# Mutating a minibinder against a DUF5919 domain-containing protein

The target is a DUF5919 domain-containing protein from Actinomycetes.

Target sequence: MDASSAYATRSEFLSHYPPHSLFDQAHTVRAVGLSLNLVCQQYPEQCLRHLVETGSEVHCLFLDPAGEAIKRREEEEGYTPGHLSGLTDLNIQTLKRARSRMSADARERMLIGTYDETVRFNIFIVDGSLCVMQPYLPAARGVDSPTFVLQRGSNGDGLFATFEQVMMSLWERGTPT

Starting binder sequence: MSERERLKRELVEFLRQLIQRVIARQARGDDDAEFFDELIEILLDYIGGDFRLPLSPEQIEAISRRARRVIRRIDEAR

A model of the two together, with the target as the first chain:
């Protein structure tokens, strides 16, 4: 059985899945998207660093802040040029600084990369079993995009594996940094 | 397996196919907002409906027809 749910607003999603409940006990966190604010802004950086130092793997693939796709997304959403690229670069640099301060073993568990393609999804997968998927709607107006929560089905049923494959495909095309 | 469960499995397979086609278009550079919007609407109907009340066989069939139509439109646009 596929235990899936959808939330119409980010506030509704977060009331059911506060960031601490998603990440505090995570052994793996894999994320692809734009600026990855669920991980970088809504979860305290020192908590994320603690996860990695104590053995967890954290993999983040960002939209390239110097690329062309992020500029198009800024225009689509009506942001001032540089707004999304600046936020994304800040998040990347913050993670890179945190990684540089970690033990050698921990640094190998925090992977950071970029890609430059039209962004359509944020995908966060926790422990290979819970997937949070947030589409980027092509229209610039909507800030209340749905959030989908997908759990891995007991016999491979449902859509978890499909979005896991989407994320893995983006990683294959990404560039480590 | 009940009729509802069989129809739901078929719908999930159509959704998987639709998602893969939308992603393949993006990878080719043929990114088309209308297909993505239709995909998201279909996902909301499938997941939102199943979350609150079980979808009837008629509702499952309707969502499947929408998914198949979008798949055909994508295939014809190649």
């Amino acid at each position: 059985m596929d235990a899936s749910s959808a939330y119409a607003t980010r506030s509704e999603f977060l009331s059911h899945y506060p960031p601490h409940s998603l990440f505090d006990q995570a052994h793996t966190v894999r994320a692809v998207g734009l600026s990855l604010n669920l991980v970088c802004q809504q979860y305290p950086e020192q908590c994320l660093r603690h996860l990695v130092e104590t053995g967890s793997e954290v993999h983040c693939l960002f939209l390239d802040p110097a690329g062309e796709a992020i500029k198009r997304r800024e225009e689509e959403e009506g942001y001032t040029p540089g707004h999304l690229s600046g936020l994304t670069d800040l998040n990347i640099q913050t993670l890179k600084r945190a990684r540089s301060r970690m033990s050698a073993d921990a640094r190998e568990r925090m992977l950071i990369g970029t890609y430059d393609e039209t962004v359509r999804f944020n995908i966060f997968i926790v422990d290979g079993s819970l997937c949070v998927m947030q589409p980027y709607l092509p229209a610039a107006r909507g800030v209340d995009s749905p959030t989908f929560v997908l759990q891995r089905g007991s016999n491979g049923d449902g859509l978890f594996a499909t979005f896991e494959q989407v994320m893995m495909s983006l990683w294959e095309r990404g560039t480590p940094t | 397996m009940s009729e509802r469960e069989r129809l739901k499995r078929e719908l999930v397979e159509f959704l998987r196919q639709l998602i893969q086609r939308v992603i393949a278009r993006q990878a080719r550079g043929d990114d088309d907002a209308e297909f993505f919007d239709e995909l998201i609407e279909i996902l909301l109907d499938y997941i939102g409906g199943d979350f609150r009340l079980p979808l009837s066989p008629e509702q499952i069939e309707a969502i499947s027809r929408r998914a198949r139509r979008v798949i055909r439109r994508i295939d014809e646009a190649r």

Every structure and binding effect described here is computed rather than measured.

## R16L and L44N

In the starting binder, our first parent, R16 on helix 1 grazes target L159 and T162, while L44 on helix 2 rests against target P146 and F148. With R16L and L44N together, predicted affinity falls sharply. The mutant cannot be placed reliably on the target. A polar asparagine probably suits the proline and phenylalanine poorly, but either mutation could be responsible.

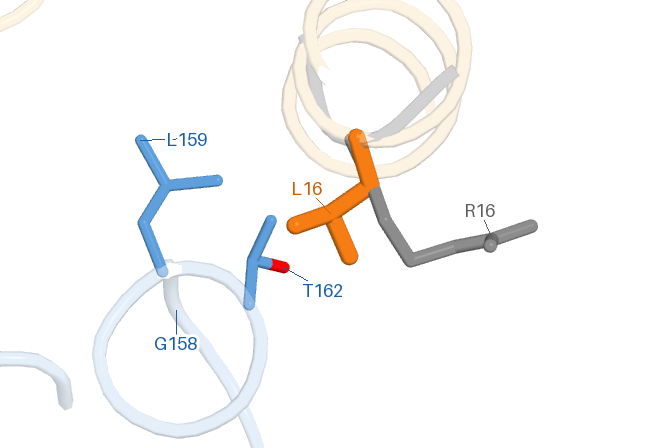
R16L overlaid on the parent's pose near target G158, L159 and T162, with the old side chain gray, the new one orange and target residues blue. The close-ups each come from a single predicted structure, whose polar contacts are dashed; the text counts only contacts that most of the models share.

## A27R

A27R puts a long, positive side chain on helix 1, where alanine makes no lasting contact with the target. The mutant ranks far worse than the parent. No dependable binding pose emerges, and the contacts do not explain why.

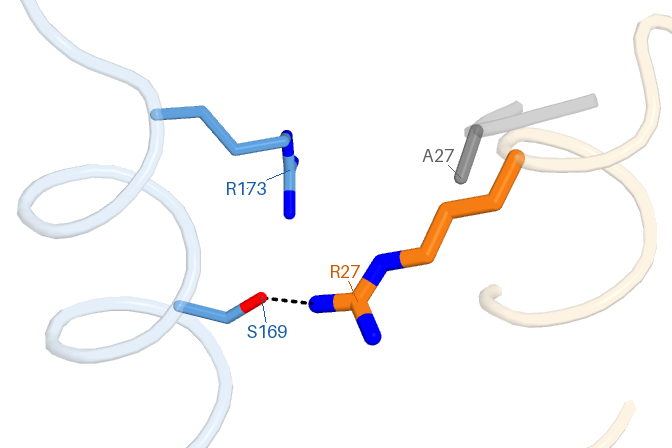
A27R with target S169 and R173.

## R16Q and F51Y

R16Q removes the charge from the arginine that skims target L159 and T162, and F51Y adds a hydroxyl to the helix 2 ring lying against target S5. The pair is predicted to be highly damaging. The binder's placement becomes uncertain, so we can neither read new contacts nor separate the two effects.

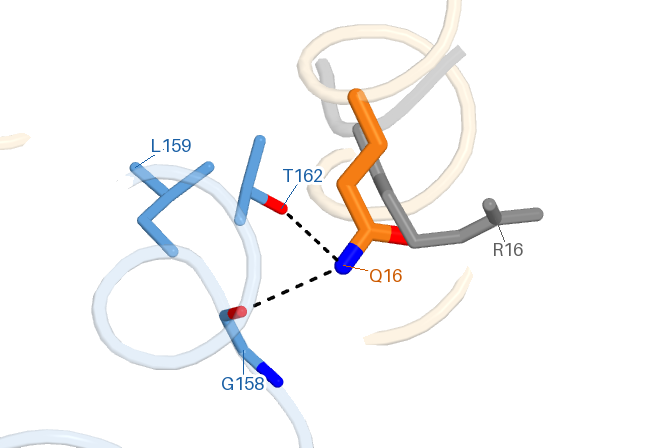
R16Q with target G158, L159 and T162.

## I19N

Binder I19, on helix 1, sits against target L159, T162 and F163. When I19N substitutes a polar side chain of similar size, predicted binding is much weaker. The prediction settles on no convincing pose. A likely reason is that burying an amide on this largely nonpolar patch strips away its water without supplying enough new hydrogen bonds.

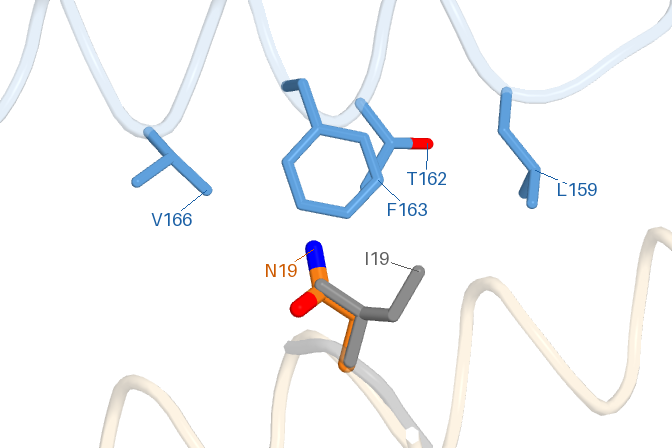
I19N overlaid on the parent's pose, with target L159, T162, F163 and V166.

## F51Q

F51Q replaces the helix 2 phenylalanine that touches target S5 with a flexible amide. This mutant comes out far ahead in the prediction and becomes the parent.

Q51 keeps the contact with target S5 and adds a hydrogen bond to the backbone of target A6. An exposed strand backbone offers polar groups that glutamine can pair with and phenylalanine cannot, which plausibly explains the gain. Elsewhere, binder R9 reaches target M1, binder I19 loses touch with target L159, and the salt bridge to target R120 passes from binder D31 to D32.

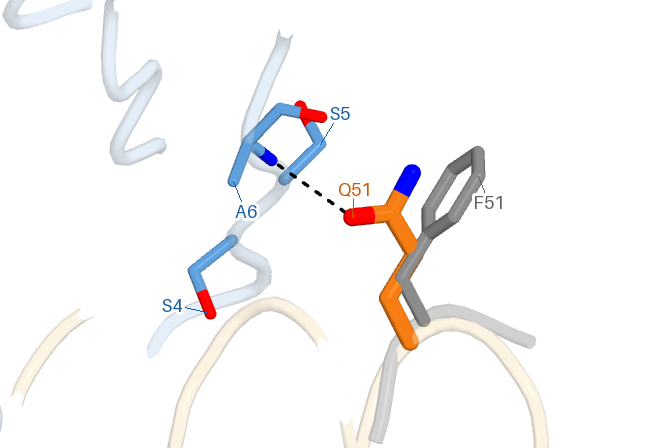
F51Q with target S4, S5 and A6.

## D37E and L43A

On helix 2, D37E lengthens an acid that touches target P138, and L43A shortens a leucine that touches target F148. Predicted affinity falls steeply. Both new residues keep those partners, but binder L44 loses target P146. Alanine probably fills the space beside target F148 less well than leucine, although D37E may contribute too.

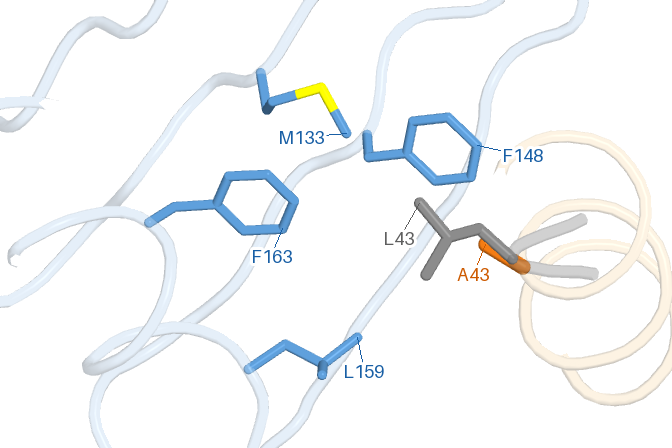
L43A with target M133, F148, L159 and F163.

## L39N

L39N changes a helix 2 leucine that only brushes target F121. The mutation is predicted to be severely damaging, and the complex has no trustworthy pose. So light a contact hardly accounts for this. The leucine may instead support the binder's own fold, where asparagine, being polar and a poor helix former, would serve badly.

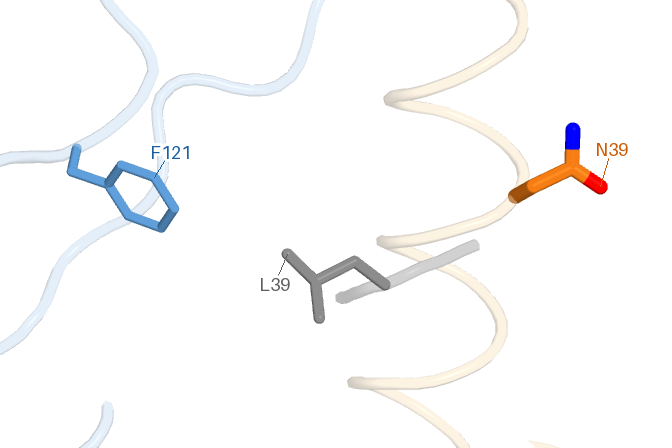
L39N overlaid on the parent's pose beside target F121.

## K8I and L15W

On helix 1, K8I replaces a lysine in marginal contact with target M1, and L15W enlarges a leucine resting on target L159. The mutant comes out far behind in the prediction. It docks differently, with I8 against target P138 and W15 against target L137, P146 and F148, the surface that helix 2 covers in the parent. The added hydrophobic bulk may favor a competing orientation, though neither mutation is tested alone.

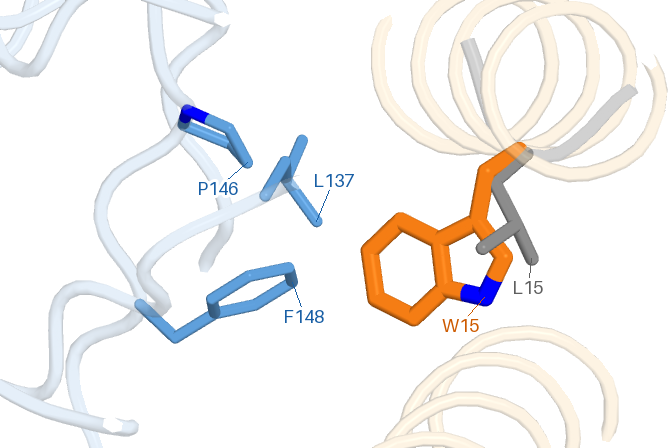
L15W with target L137, P146 and F148, the parent overlaid on the mutant's pose.

## A33R and G48I

Both A33R and G48I enlarge small residues on helix 2, where A33 contacts target P138 and G48 just reaches target A6. Predicted binding is far weaker, with no well-defined pose. Isoleucine may crowd the target's strand, or arginine may be repelled by nearby target R120; this mutant cannot tell us which.

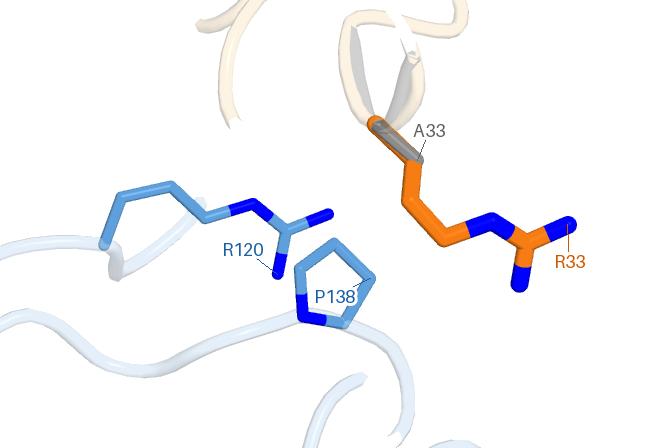
A33R overlaid on the parent's pose, with target R120 and P138.

## L15I

L15I moves the branch point of the helix 1 side chain facing target L159. It is predicted to be tolerated, with no clear gain, so the parent keeps leucine. I15 still meets target L159, while binder R9 loses target M1. Either of these similarly sized aliphatic residues seems adequate here.

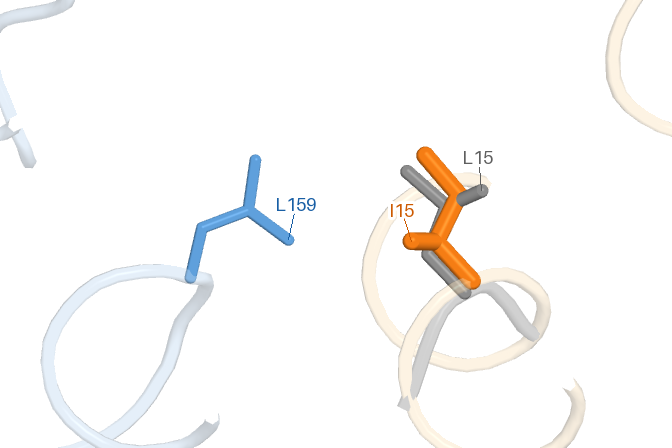
L15I beside target L159.

## A33Y

A33Y places a large aromatic residue at the start of helix 2, where alanine touches target P138. The mutant ranks level with the parent and is not kept. Y33 hydrogen bonds to target R73 and E76 and lies against target E76, R120 and P138. These extra contacts may only repay the cost of displacing water from charged groups.

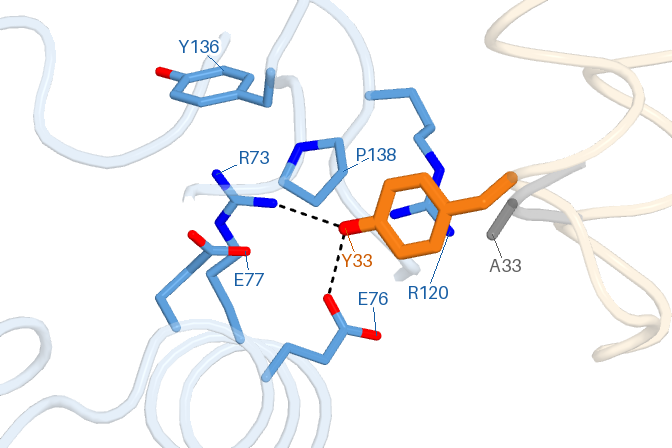
A33Y with target R73, E76, E77, R120, Y136 and P138.

## Q20F and G29E

Q20F replaces a helix 1 glutamine that grazes target Q165, and G29E adds an acid at a loop position with no regular target partner. Predicted affinity rises, and both mutations join F51Q in the parent.

F20 lies across target T162, Q165 and V166, and binder I47 gains contact with target L159. E29 still has no consistent partner. A ring covering more of the target's helix is an appealing explanation, but the glutamate could act through loop shape or overall charge, so the credit belongs to the pair.

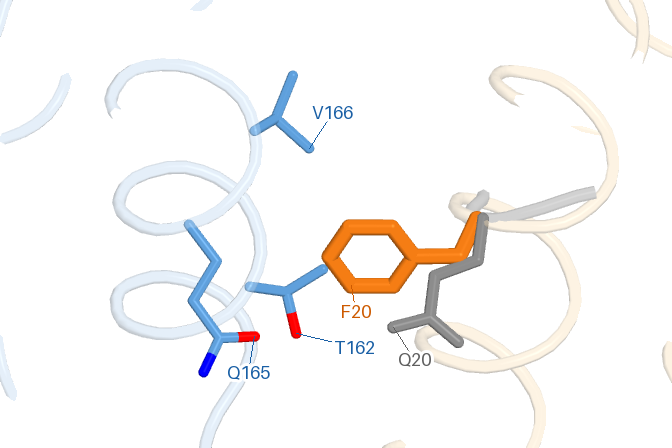
Q20F with target T162, Q165 and V166.

## A27R in the current parent

A27R now enters a parent carrying Q20F, G29E and F51Q, in which A27 still lacks a stable target contact. Predicted binding is essentially unchanged, and alanine stays. R27 forms a salt bridge with target E117 but also lies against the positive target R173, so attraction and repulsion may cancel. The same mutation ranks far worse in the starting binder, showing that a predicted effect can depend on the surrounding sequence.

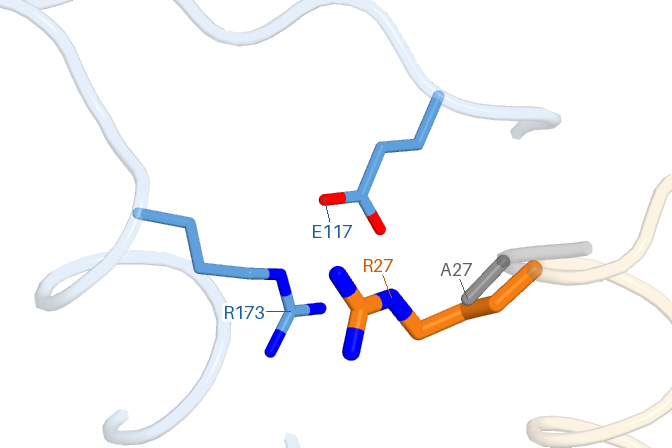
A27R with target E117 and R173.

## R9W and V12R

On helix 1, R9 lightly touches target M1 and N155, and V12 sits against target G158 and L159. The combination of R9W and V12R ranks worse than the parent. W9 only skims target D157, R12 keeps valine's partners, and the salt bridge between binder D32 and target R120 disappears. Tryptophan apparently finds little to cover, and arginine may suit the nonpolar contact less well, but their effects are not separated.

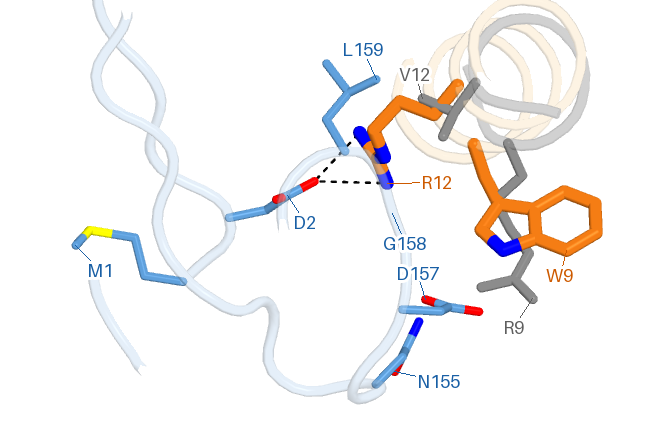
V12R and R9W with target M1, D2, N155, D157, G158 and L159.

## I40V

I40V trims one carbon from the helix 2 residue that meets target P135, L137 and F148. Predicted affinity holds about steady, and the parent is retained. V40 keeps target P135 and L137 but no longer reaches F148. That loss may matter little because other helix 2 residues also cover this ring.

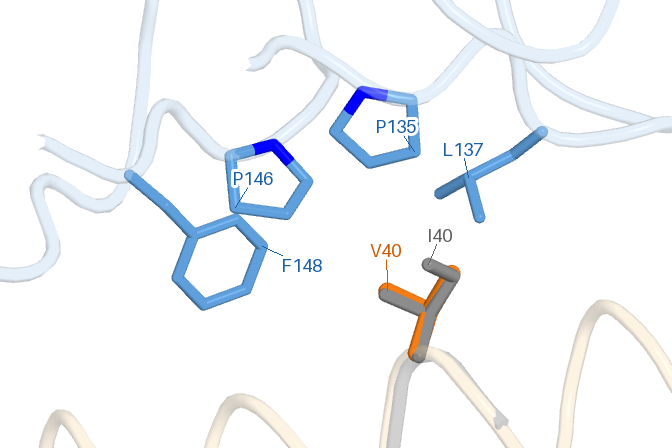
I40V with target P135, L137, P146 and F148.

## L44F

L44F makes the helix 2 side chain against target P146 and F148 aromatic. The mutant comes out even in the prediction and is not carried forward. F44 retains both partners and extends to target A6 and A8. The site seems to have room for a larger hydrophobic group without rewarding it.

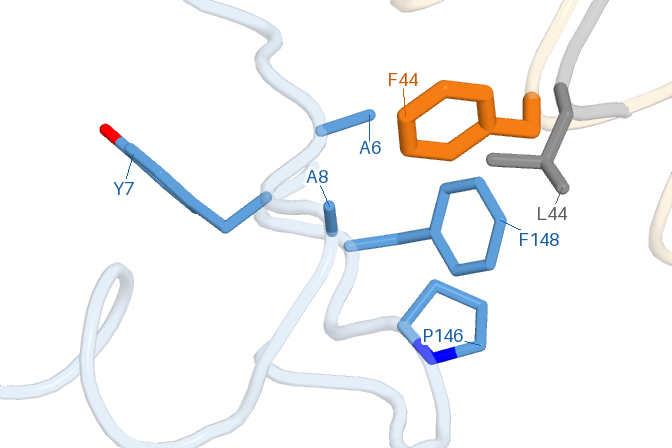
L44F with target A6, Y7, A8, P146 and F148.

## I19T and E29N

I19T puts a smaller, polar residue where isoleucine meets target T162 and F163, while E29N neutralizes a binder loop residue with no persistent target contact. The mutant ranks far worse.

T19 touches the same partners and N29 remains unengaged, but the pose shifts: binder Q26 loses target T118 and R120, and binder I47 loses target S4. Read alongside I19N, this suggests that position 19 needs hydrophobic bulk, although E29N may share the responsibility.

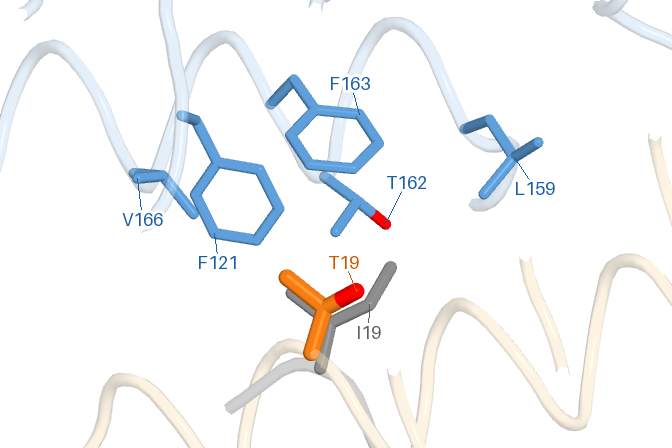
I19T with target F121, L159, T162, F163 and V166.

## I23V and L43I

I23V shortens the helix 1 residue touching target F121 and V166, and L43I reshapes the helix 2 residue touching target F148 and L159. Predicted binding is weaker.

V23 loses target F121, whereas I43 keeps its partners and adds target F163. Binder V12, L44 and I47 also lose target L159, P146 and A6, respectively. Together, these conservative mutations appear to disturb the fit of both helices.

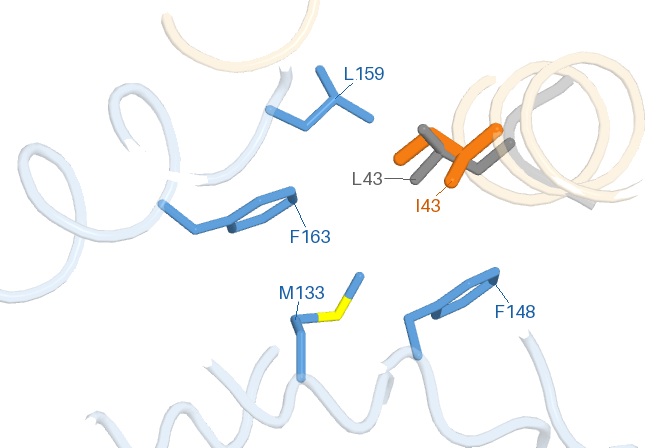
L43I with target M133, F148, L159 and F163.

## The final design

The best design carries Q20F, G29E and F51Q. It ranks far better than the starting binder, and its interface is predicted with confidence.

Final binder sequence: MSERERLKRELVEFLRQLIFRVIARQAREDDDAEFFDELIEILLDYIGGDQRLPLSPEQIEAISRRARRVIRRIDEAR

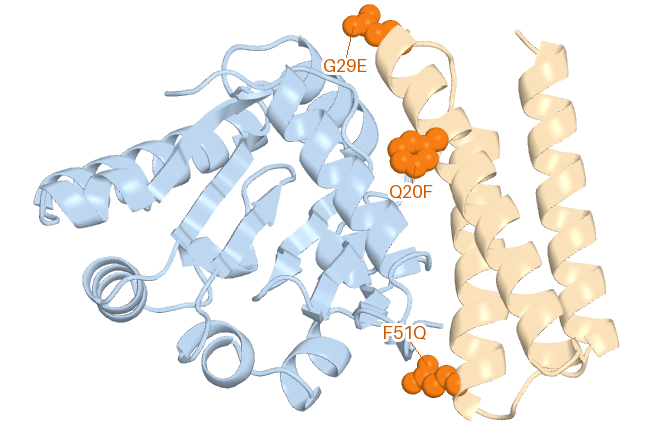
The whole final complex, with the target pale blue, the binder pale orange and the side chains of Q20F, G29E and F51Q as orange spheres.

## What this target wants from a binder

The predictions favor a closely fitted hydrophobic face spread over two helices. On helix 1, binder V12, L15, I19, F20 and I23 cover the target from G158 to V166, with I23 also reaching target F121. Isoleucine is favored over polar residues at position 19, while position 15 accepts leucine or isoleucine. Phenylalanine at 20 is favored together with glutamate at 29.

On helix 2, binder F36, I40, L43, L44 and I47 cover the surface around target F121, P135, L137, P146 and F148. Position 40 tolerates valine and 44 tolerates phenylalanine, while leucine remains the best-supported choice at 43. The case for F36 and I47 rests on modelled contacts alone.

At the edges, the predictions favor well-placed polar groups, most clearly glutamine at binder position 51, which hydrogen bonds to the backbone of target A6. The final model also pairs binder R16 with target Q165 and binder D32 with target R120. Additional contacts from binder position 27 or 33 bring no predicted gain.

The clearest things to avoid are asparagine at binder position 19 or 39. The predictions also caution against replacing R16, shrinking I23 or L43, making position 44 polar, and adding bulk at 12, 15 or 48, though each of those warnings comes only from double mutants.